Engineer: The site on this DUF4268 domain-containing protein from Bacteroidota mixes acidic, basic and hydrophobic side chains at close quarters. How does a nanobody accommodate all three?

The target sequence is MYSKNEASLLKKEFWTAFGTYMKPIPSASGQFINWVNYKTGIKHLYFRADVTKRQASVSVEIVHSDNEERATLFEKLSMVQSLFAATTSGEWFWQPEVYDENGQPISRIIIVKENLNIFNKADWPGIISFLKEQLTGLDAFWILVKDSFEV

The starting nanobody is QVQLVESGGGPVEAGGSLRLSCAASGRTFSIFAMAWFRQAPGKEREFLSVLLLSNDRTSIADSVKGRFTMSRDPAKITVYLQMNGLKPEDTAVYYCAAARGLPGSGSRLRFEVIDWGQGTQVTVSS

Modelled complex:
Amino acid sequence: MYSKNEASLLKKEFWTAFGTYMKPIPSASGQFINWVNYKTGIKHLYFRADVTKRQASVSVEIVHSDNEERATLFEKLSMVQSLFAATTSGEWFWQPEVYDENGQPISRIIIVKENLNIFNKADWPGIISFLKEQLTGLDAFWILVKDSFEV
Amino acid sequence: QVQLVESGGGPVEAGGSLRLSCAASGRTFSIFAMAWFRQAPGKEREFLSVLLLSNDRTSIADSVKGRFTMSRDPAKITVYLQMNGLKPEDTAVYYCAAARGLPGSGSRLRFEVIDWGQGTQVTVSS
């Protein structure tokens, strides 16, 4: 088992390795971007990648204190759901209202791959492959639609 | 298909205390967490507290931290909201909610409400 320091260090090693792996891969825009800290260019709209001892995930999250603004943005994404499906792969869950541990409502679109453990280095190739596949698909989607989200 | 029955609401004077309870029945095996919310007239629903059934870990909203605590009966799926130092602004309908855990965001808790109680009125007079 890992101590808190060993676990923290191993997580840092993983994200460094993932960032290095993704560095030569350009966005669908043709530009090189930060895949670990993806910038959508739209306030309150985030693309997130996460990995734990049980799973890996990629998500689109809308975090906004105004419920109407959050619902409006989620509805705009729903209007292009068929294009989202055409540019991504796998089964994504569209969740109009979920709560974090502080009860903050968020809207999210998420895909999860189970049975992947960040603390097992043998899993790292599978985690990296999953994150790459889903983030590049999500980026391809975003490059096609982001102009319609700009104010 | 979880039935939630709240009780313990009613009128109370400012500075007073109430203990709300919520009993869950039906398909309770699907419940990951129980939560309390409230809704004052003309306001949006406000989160108050959530309790994880697996380990009794709780989270309390900052607006009521130090005054409200959430607990449960260890023998069954009945949860309580102890409300102390009540103020007129605490006047609201209080809702119990049953929630399932969600995949993703693994380092952070995410939950979705699957069933709501009918609510119990708390009225705090000055």

Analyst: All structures and binding effects here are computed rather than measured. The binder's CDR3 pairs its backbone with target Tyr99 and Glu101, and hydrogen-bonds to target Asp50 and Arg108. From the binder's framework, Phe37 rests on target Tyr99 and Arg45 forms a salt bridge with target Glu97. Each variant edits the parent, meaning the best binder so far.

Engineer: Imagine a variant differing from the start only by Gly104Ser/Ser107Tyr. How does its affinity compare?

Analyst: Predicted affinity is lower, so the parent stays. Binder Gly104 grazes target Gln55, Ser57 and their neighbours, while binder Ser107 brushes target Asp50 and Thr52. The variant cannot be placed reliably. Added bulk may disturb the loop, but neither edit can be singled out.

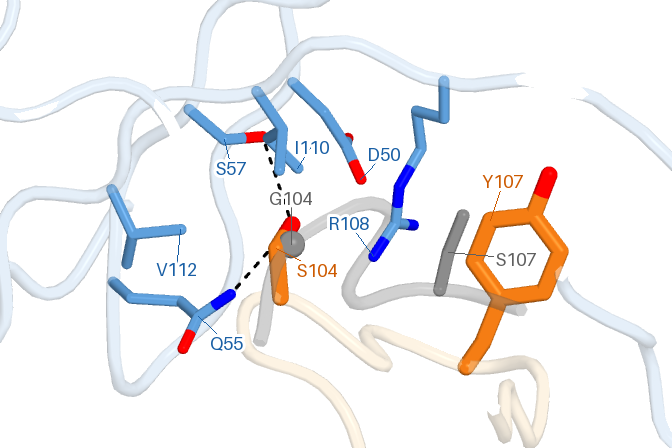
Gly104Ser/Ser107Tyr, with old side chains gray, new ones orange, and target residues including Asp50, Gln55 and Arg108 blue. The close-ups each come from a single predicted structure, whose polar contacts are dashed; only those that persist from model to model count as bonds in the text.

Engineer: Would swapping the parent for Ser105Asp/Phe111Val improve our hit?

Analyst: No, it is a predicted setback and is dropped. In the parent, Ser105 hydrogen-bonds to target Arg108, and Phe111 lies against target Tyr99 while pairing with its backbone. Aspartate might seem suited to a nearby arginine, but there is no trustworthy bound structure to show what either edit does.

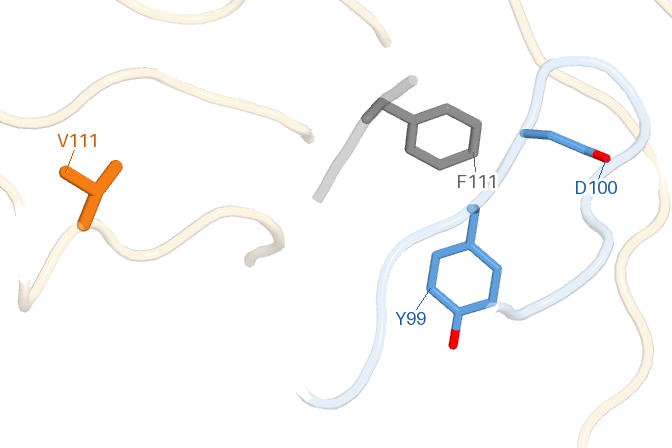
Phe111Val with target Tyr99 and Asp100, the variant overlaid on the parent's pose.

Engineer: Following Gly104Arg, how does the binder compare with the parent?

Analyst: It is predicted to bind far better and becomes the parent. Like the glycine, the arginine only skims target Gln55 and Arg108, so its own contacts don't explain the gain. Elsewhere, binder Arg108 gains a salt bridge to target Asp100, and binder Val50 meets target Glu101 as binder Leu109 loses its packing there. Replacing a flexible glycine may reseat the loop.

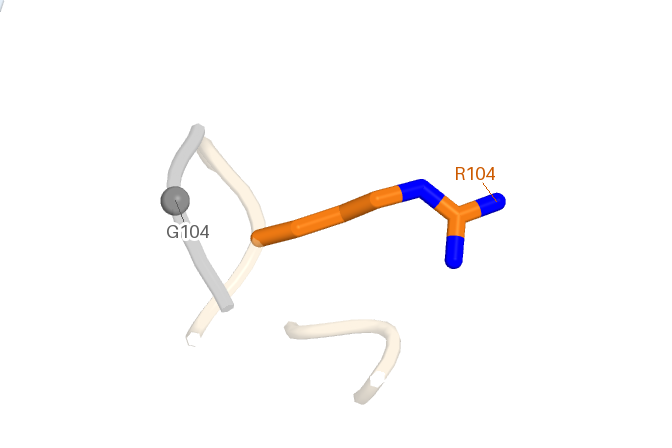
Gly104Arg, with the old binder overlaid on the new pose and no target residue near enough to draw.

Engineer: Would Leu109Tyr help or hurt the interaction?

Analyst: It is expected to hurt, so leucine stays. Binder Leu109 hydrogen-bonds through its backbone to target Glu101; tyrosine keeps that bond and adds packing and backbone pairing. However, binder Ser105 loses its hydrogen bond to target Arg108, and binder Arg110 leaves target Val98. The ring may gain local contact at the rest of the loop's expense.

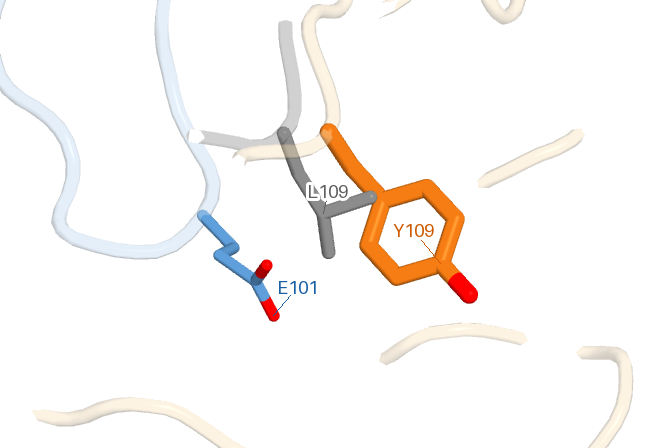
Leu109Tyr beside target Glu101.

Engineer: Suppose the only difference is Ser107Gly. What happens to affinity?

Analyst: Computed affinity is higher, and the edit is kept. Binder Ser107 has no stable contact, whereas the glycine backbone hydrogen-bonds to target Asp50. Binder Leu109 also takes over from Val50 in packing against target Glu101. Glycine allows backbone angles that other residues resist, which may let the loop turn toward the aspartate.

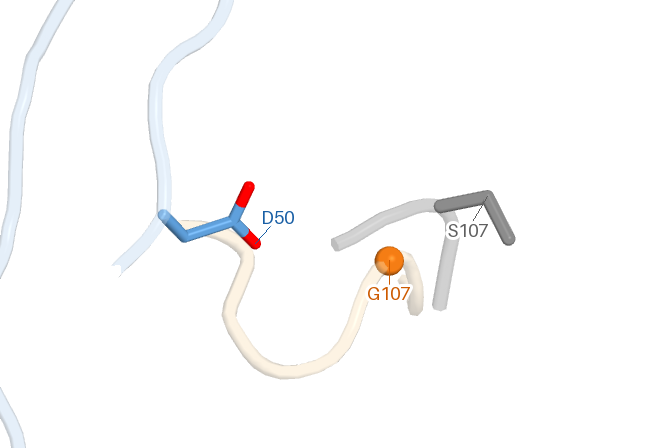
Ser107Gly beside target Asp50.

Engineer: Would moving to Ala99Met/Arg110Ile be an improvement?

Analyst: Yes, a predicted improvement, and both edits carry forward. Binder Met99 reaches target Tyr99, which alanine does not. Binder Arg110 has a salt bridge to target Glu61 but sits near the positive target Arg48 and Arg108. Isoleucine gives up that bridge and nestles against target Val98, Asp100 and Arg108. Less repulsion, new packing or both could be responsible.

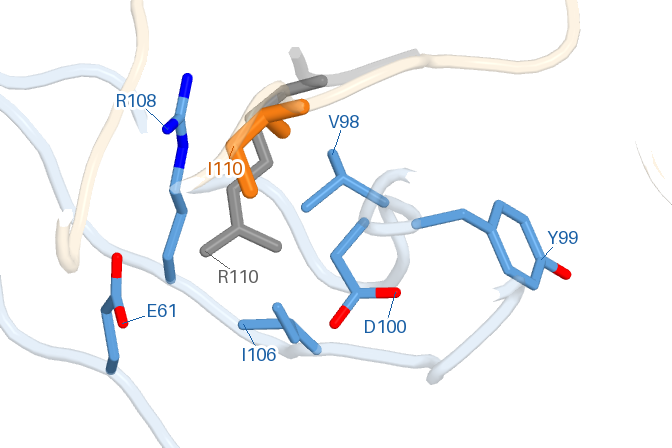
Arg110Ile among target residues including Glu61, Val98, Asp100 and Arg108.

Engineer: After Ser59Leu, how does binding compare?

Analyst: Modelled binding is worse, so serine stays. In the binder's CDR2, Ser59 hydrogen-bonds to target Asn102, while leucine merely leans on it. That polar amide probably suits a hydroxyl partner better than a hydrocarbon.

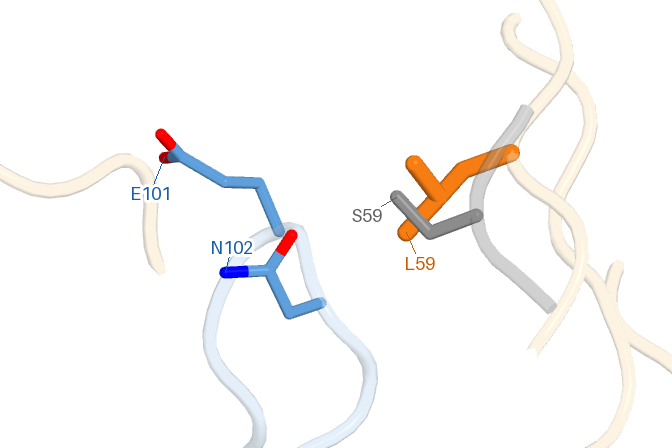
Ser59Leu with target Glu101 and Asn102.

Engineer: Does Phe111Tyr help or hurt?

Analyst: Neither, really, by prediction, and the parent stands. Both binder residues pair with the backbone of target Tyr99 and lie against target Asp100 and Glu101. The added hydroxyl appears to find no partner.

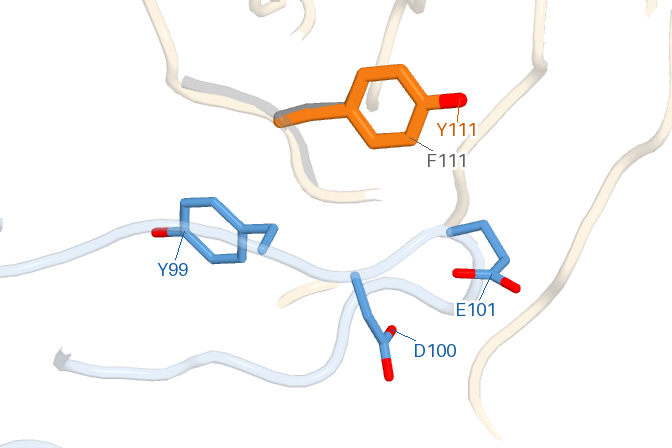
Phe111Tyr with target Tyr99, Asp100 and Glu101.

Engineer: Picture the parent with Gly101Arg/Phe111Ile. Where does its affinity fall?

Analyst: It is predicted to be higher, making this the new parent. Binder Ile111 keeps the backbone pairing with target Tyr99 and packs against that residue instead of target Asp100 and Glu101. Branched isoleucine favors an extended backbone, which may suit the pairing. Binder position 101 goes from no steady contact to an arginine near target Arg54, hardly an obvious benefit. Binder Gly106 gains a backbone hydrogen bond to target Glu61, but the credit belongs to the edits jointly.

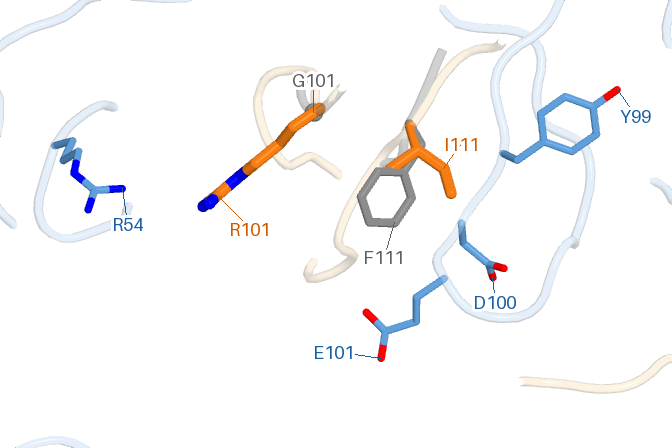
Gly101Arg/Phe111Ile with target Arg54, Tyr99, Asp100 and Glu101.

Engineer: Would Pro103Glu/Ile111Arg give us a better hit?

Analyst: No, the prediction is a large setback, and we keep the parent. Binder Pro103 touches target Val112 and hydrogen-bonds through its backbone to target Arg108, while binder Ile111 sits on target Tyr99. No dependable complex emerges for the variant. Both edits put charge where nonpolar side chains pack, and losing proline may also loosen the loop.

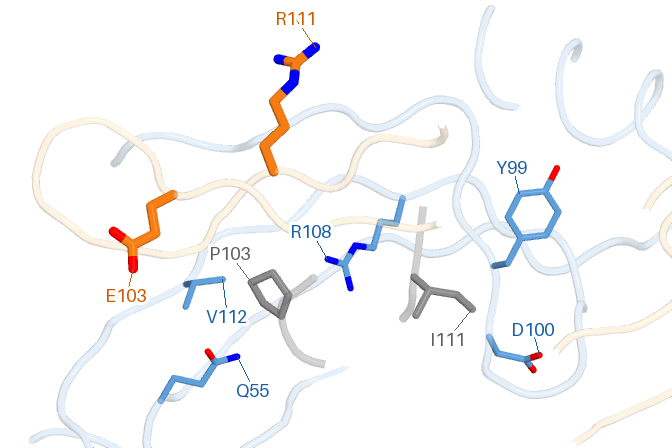
Pro103Glu/Ile111Arg overlaid on the parent's pose, with target residues including Tyr99, Arg108 and Val112.

Engineer: With Ile110Arg, how does the binder fare?

Analyst: It is computed to bind far worse, so isoleucine stays. Binder Ile110 packs against target Val98 and Arg108; with arginine restored, the binding geometry is uncertain. Repulsion from target Arg108 is a plausible cause. Earlier parents do accommodate arginine here, so the penalty may depend on the surrounding edits.

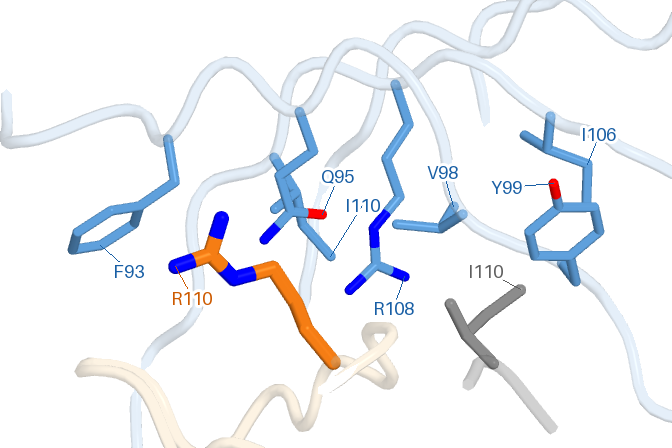
Ile110Arg overlaid on the parent's pose, with target residues including Val98, Ile106 and Arg108.

Engineer: Would the binder edit Arg108Phe help or hurt?

Analyst: It hurts in the model and is set aside. Binder Arg108 lies against target Asp100, albeit near target Arg48, while phenylalanine only brushes target Asp100 and Glu101. Binder Gly106 and Gly107 also lose their backbone bonds to target Glu61 and Asp50. The arginine may suit the acidic neighbour and help position the glycine turn.

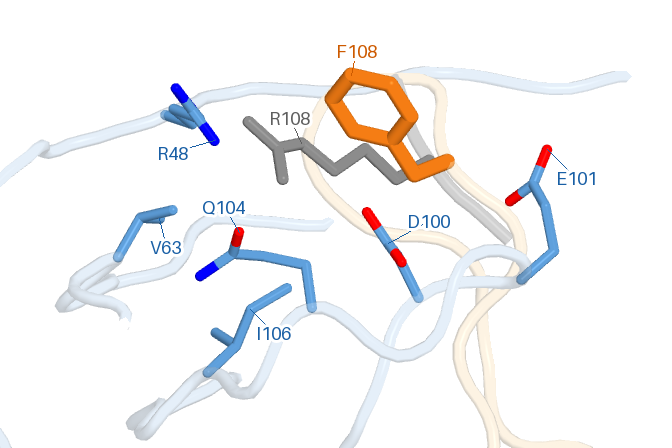
Arg108Phe with target residues including Arg48, Asp100 and Glu101.

Engineer: Imagine changing only Gly107Ser/Arg108Lys. How does affinity compare?

Analyst: Expected affinity is lower, and neither edit is kept. Serine loses the bond from binder Gly107 to target Asp50, and binder Gly106 switches from target Glu61 to Asp50. Lysine retains the charge but scarcely reaches target Asp100, where arginine packs. This fits the earlier preference for glycine, though lysine's share is unresolved.

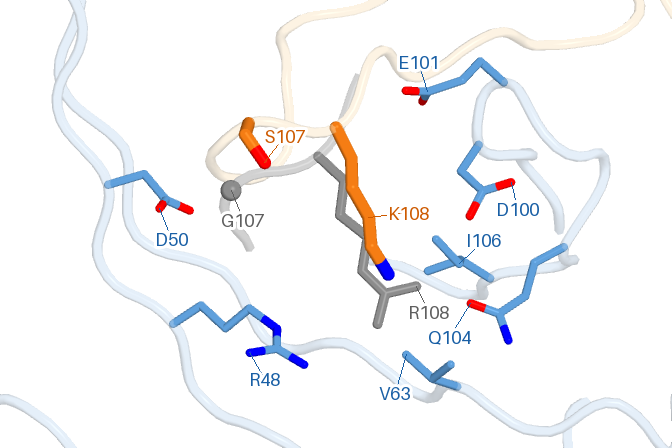
Gly107Ser/Arg108Lys with target residues including Asp50, Asp100 and Glu101.

Engineer: Would trading the parent for Met99His/Arg108Met improve things?

Analyst: No, it is a major predicted setback, so the parent holds. Binder Met99 and Arg108 rest on target Tyr99 and Asp100 respectively, but their replacements cannot be located with confidence. Histidine is more polar and less pliable than methionine, and the other edit removes a positive charge beside an acid. Either could matter.

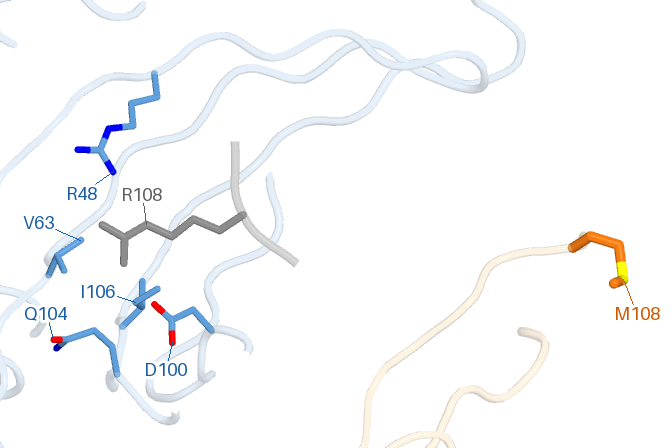
Arg108Met overlaid on the parent's pose, with target residues including Arg48 and Asp100.

Engineer: Following Leu102Thr/Arg104Lys, how does binding compare?

Analyst: It is modelled as far worse, and both edits are discarded. Binder Leu102 covers target Val98, while binder Arg104 lightly touches a patch including target Asp50 and Gln55. The variant has no convincing placement. Threonine offers less hydrophobic surface, and lysine lacks arginine's broad hydrogen-bonding group, but their effects cannot be separated.

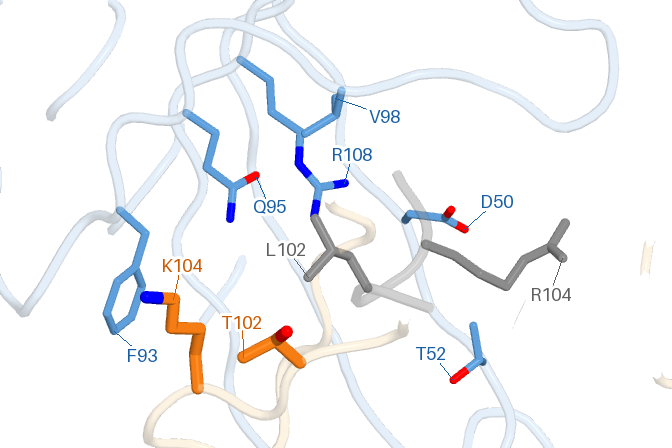
Leu102Thr/Arg104Lys overlaid on the parent's pose, with target residues including Asp50, Val98 and Arg108.

Engineer: Is Arg104Phe a help or a hindrance?

Analyst: A severe hindrance, by prediction, so arginine stays. Where arginine makes only glancing contact, phenylalanine packs against target Val112 and bonds through its backbone to target Arg108. Binder Pro103 loses exactly those contacts, and binder Glu44 loses its hydrogen bond to target Asn67. The ring may displace the proline and shift the loop.

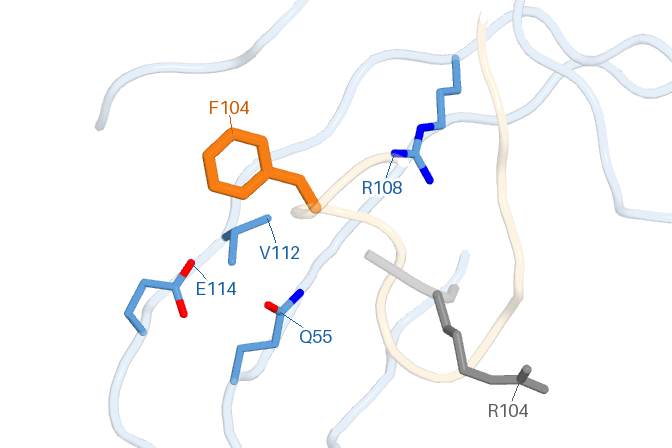
Arg104Phe with target Gln55, Arg108, Val112 and Glu114, the old binder overlaid on the new pose.

Engineer: Consider a variant differing only by Val113Leu. What of its affinity?

Analyst: Predicted affinity is far lower, and valine stays. Binder Val113 only grazes target Tyr99, and the variant yields no reliable complex, so contacts don't explain the loss. Valine's shape may support the base of CDR3.

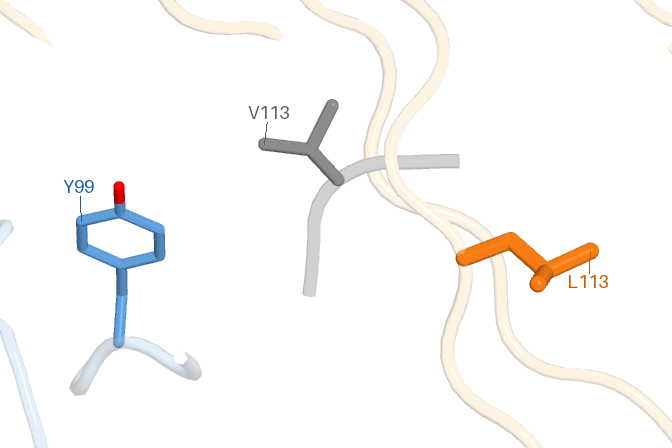
Val113Leu overlaid on the parent's pose, with target Tyr99.

Engineer: Which design comes out best overall?

Analyst: The one carrying Ala99Met/Gly101Arg/Gly104Arg/Ser107Gly/Arg110Ile/Phe111Ile, all in CDR3. It is predicted to bind far better than the start, with a confidently modelled interface.

Its sequence is QVQLVESGGGPVEAGGSLRLSCAASGRTFSIFAMAWFRQAPGKEREFLSVLLLSNDRTSIADSVKGRFTMSRDPAKITVYLQMNGLKPEDTAVYYCAAMRRLPRSGGRLIIEVIDWGQGTQVTVSS

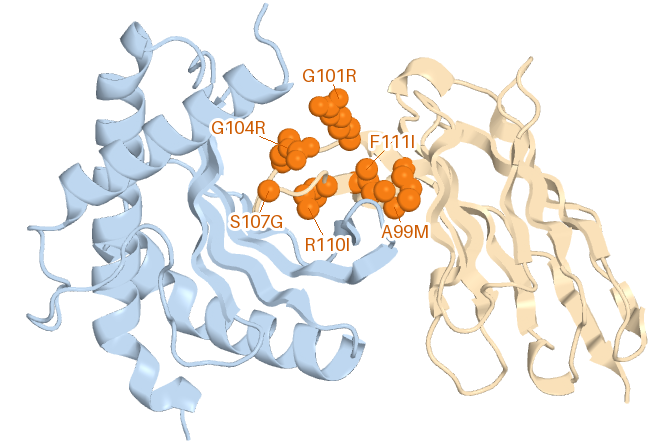
The whole final complex, with the target pale blue, the binder pale orange and side chains that differ from the start as orange spheres.

Engineer: What does this target want from a binder?

Analyst: The predictions favor hydrophobic packing around backbone pairing. Binder Phe37, Met99 and Ile111 gather on target Tyr99, binder Leu102 and Ile110 cover target Val98, and binder Pro103 meets target Val112. The backbones of binder Leu109 and Ile111 pair with target Glu101 and Tyr99.

For the polar patches, they favor small residues: binder Ser59 at target Asn102, Ser105 at target Glu61 and Arg108, and Gly106 and Gly107 offering backbone bonds to target Glu61 and Asp50. They also favor arginine at binder positions 104 and 108, although the former makes little direct contact.

They argue against arginine at binder position 110, phenylalanine at 104 or 108, tyrosine at 109, and leucine at 59 or 113. Extra local contact can accompany weaker predicted binding, so each edit is best judged by what happens along the whole loop.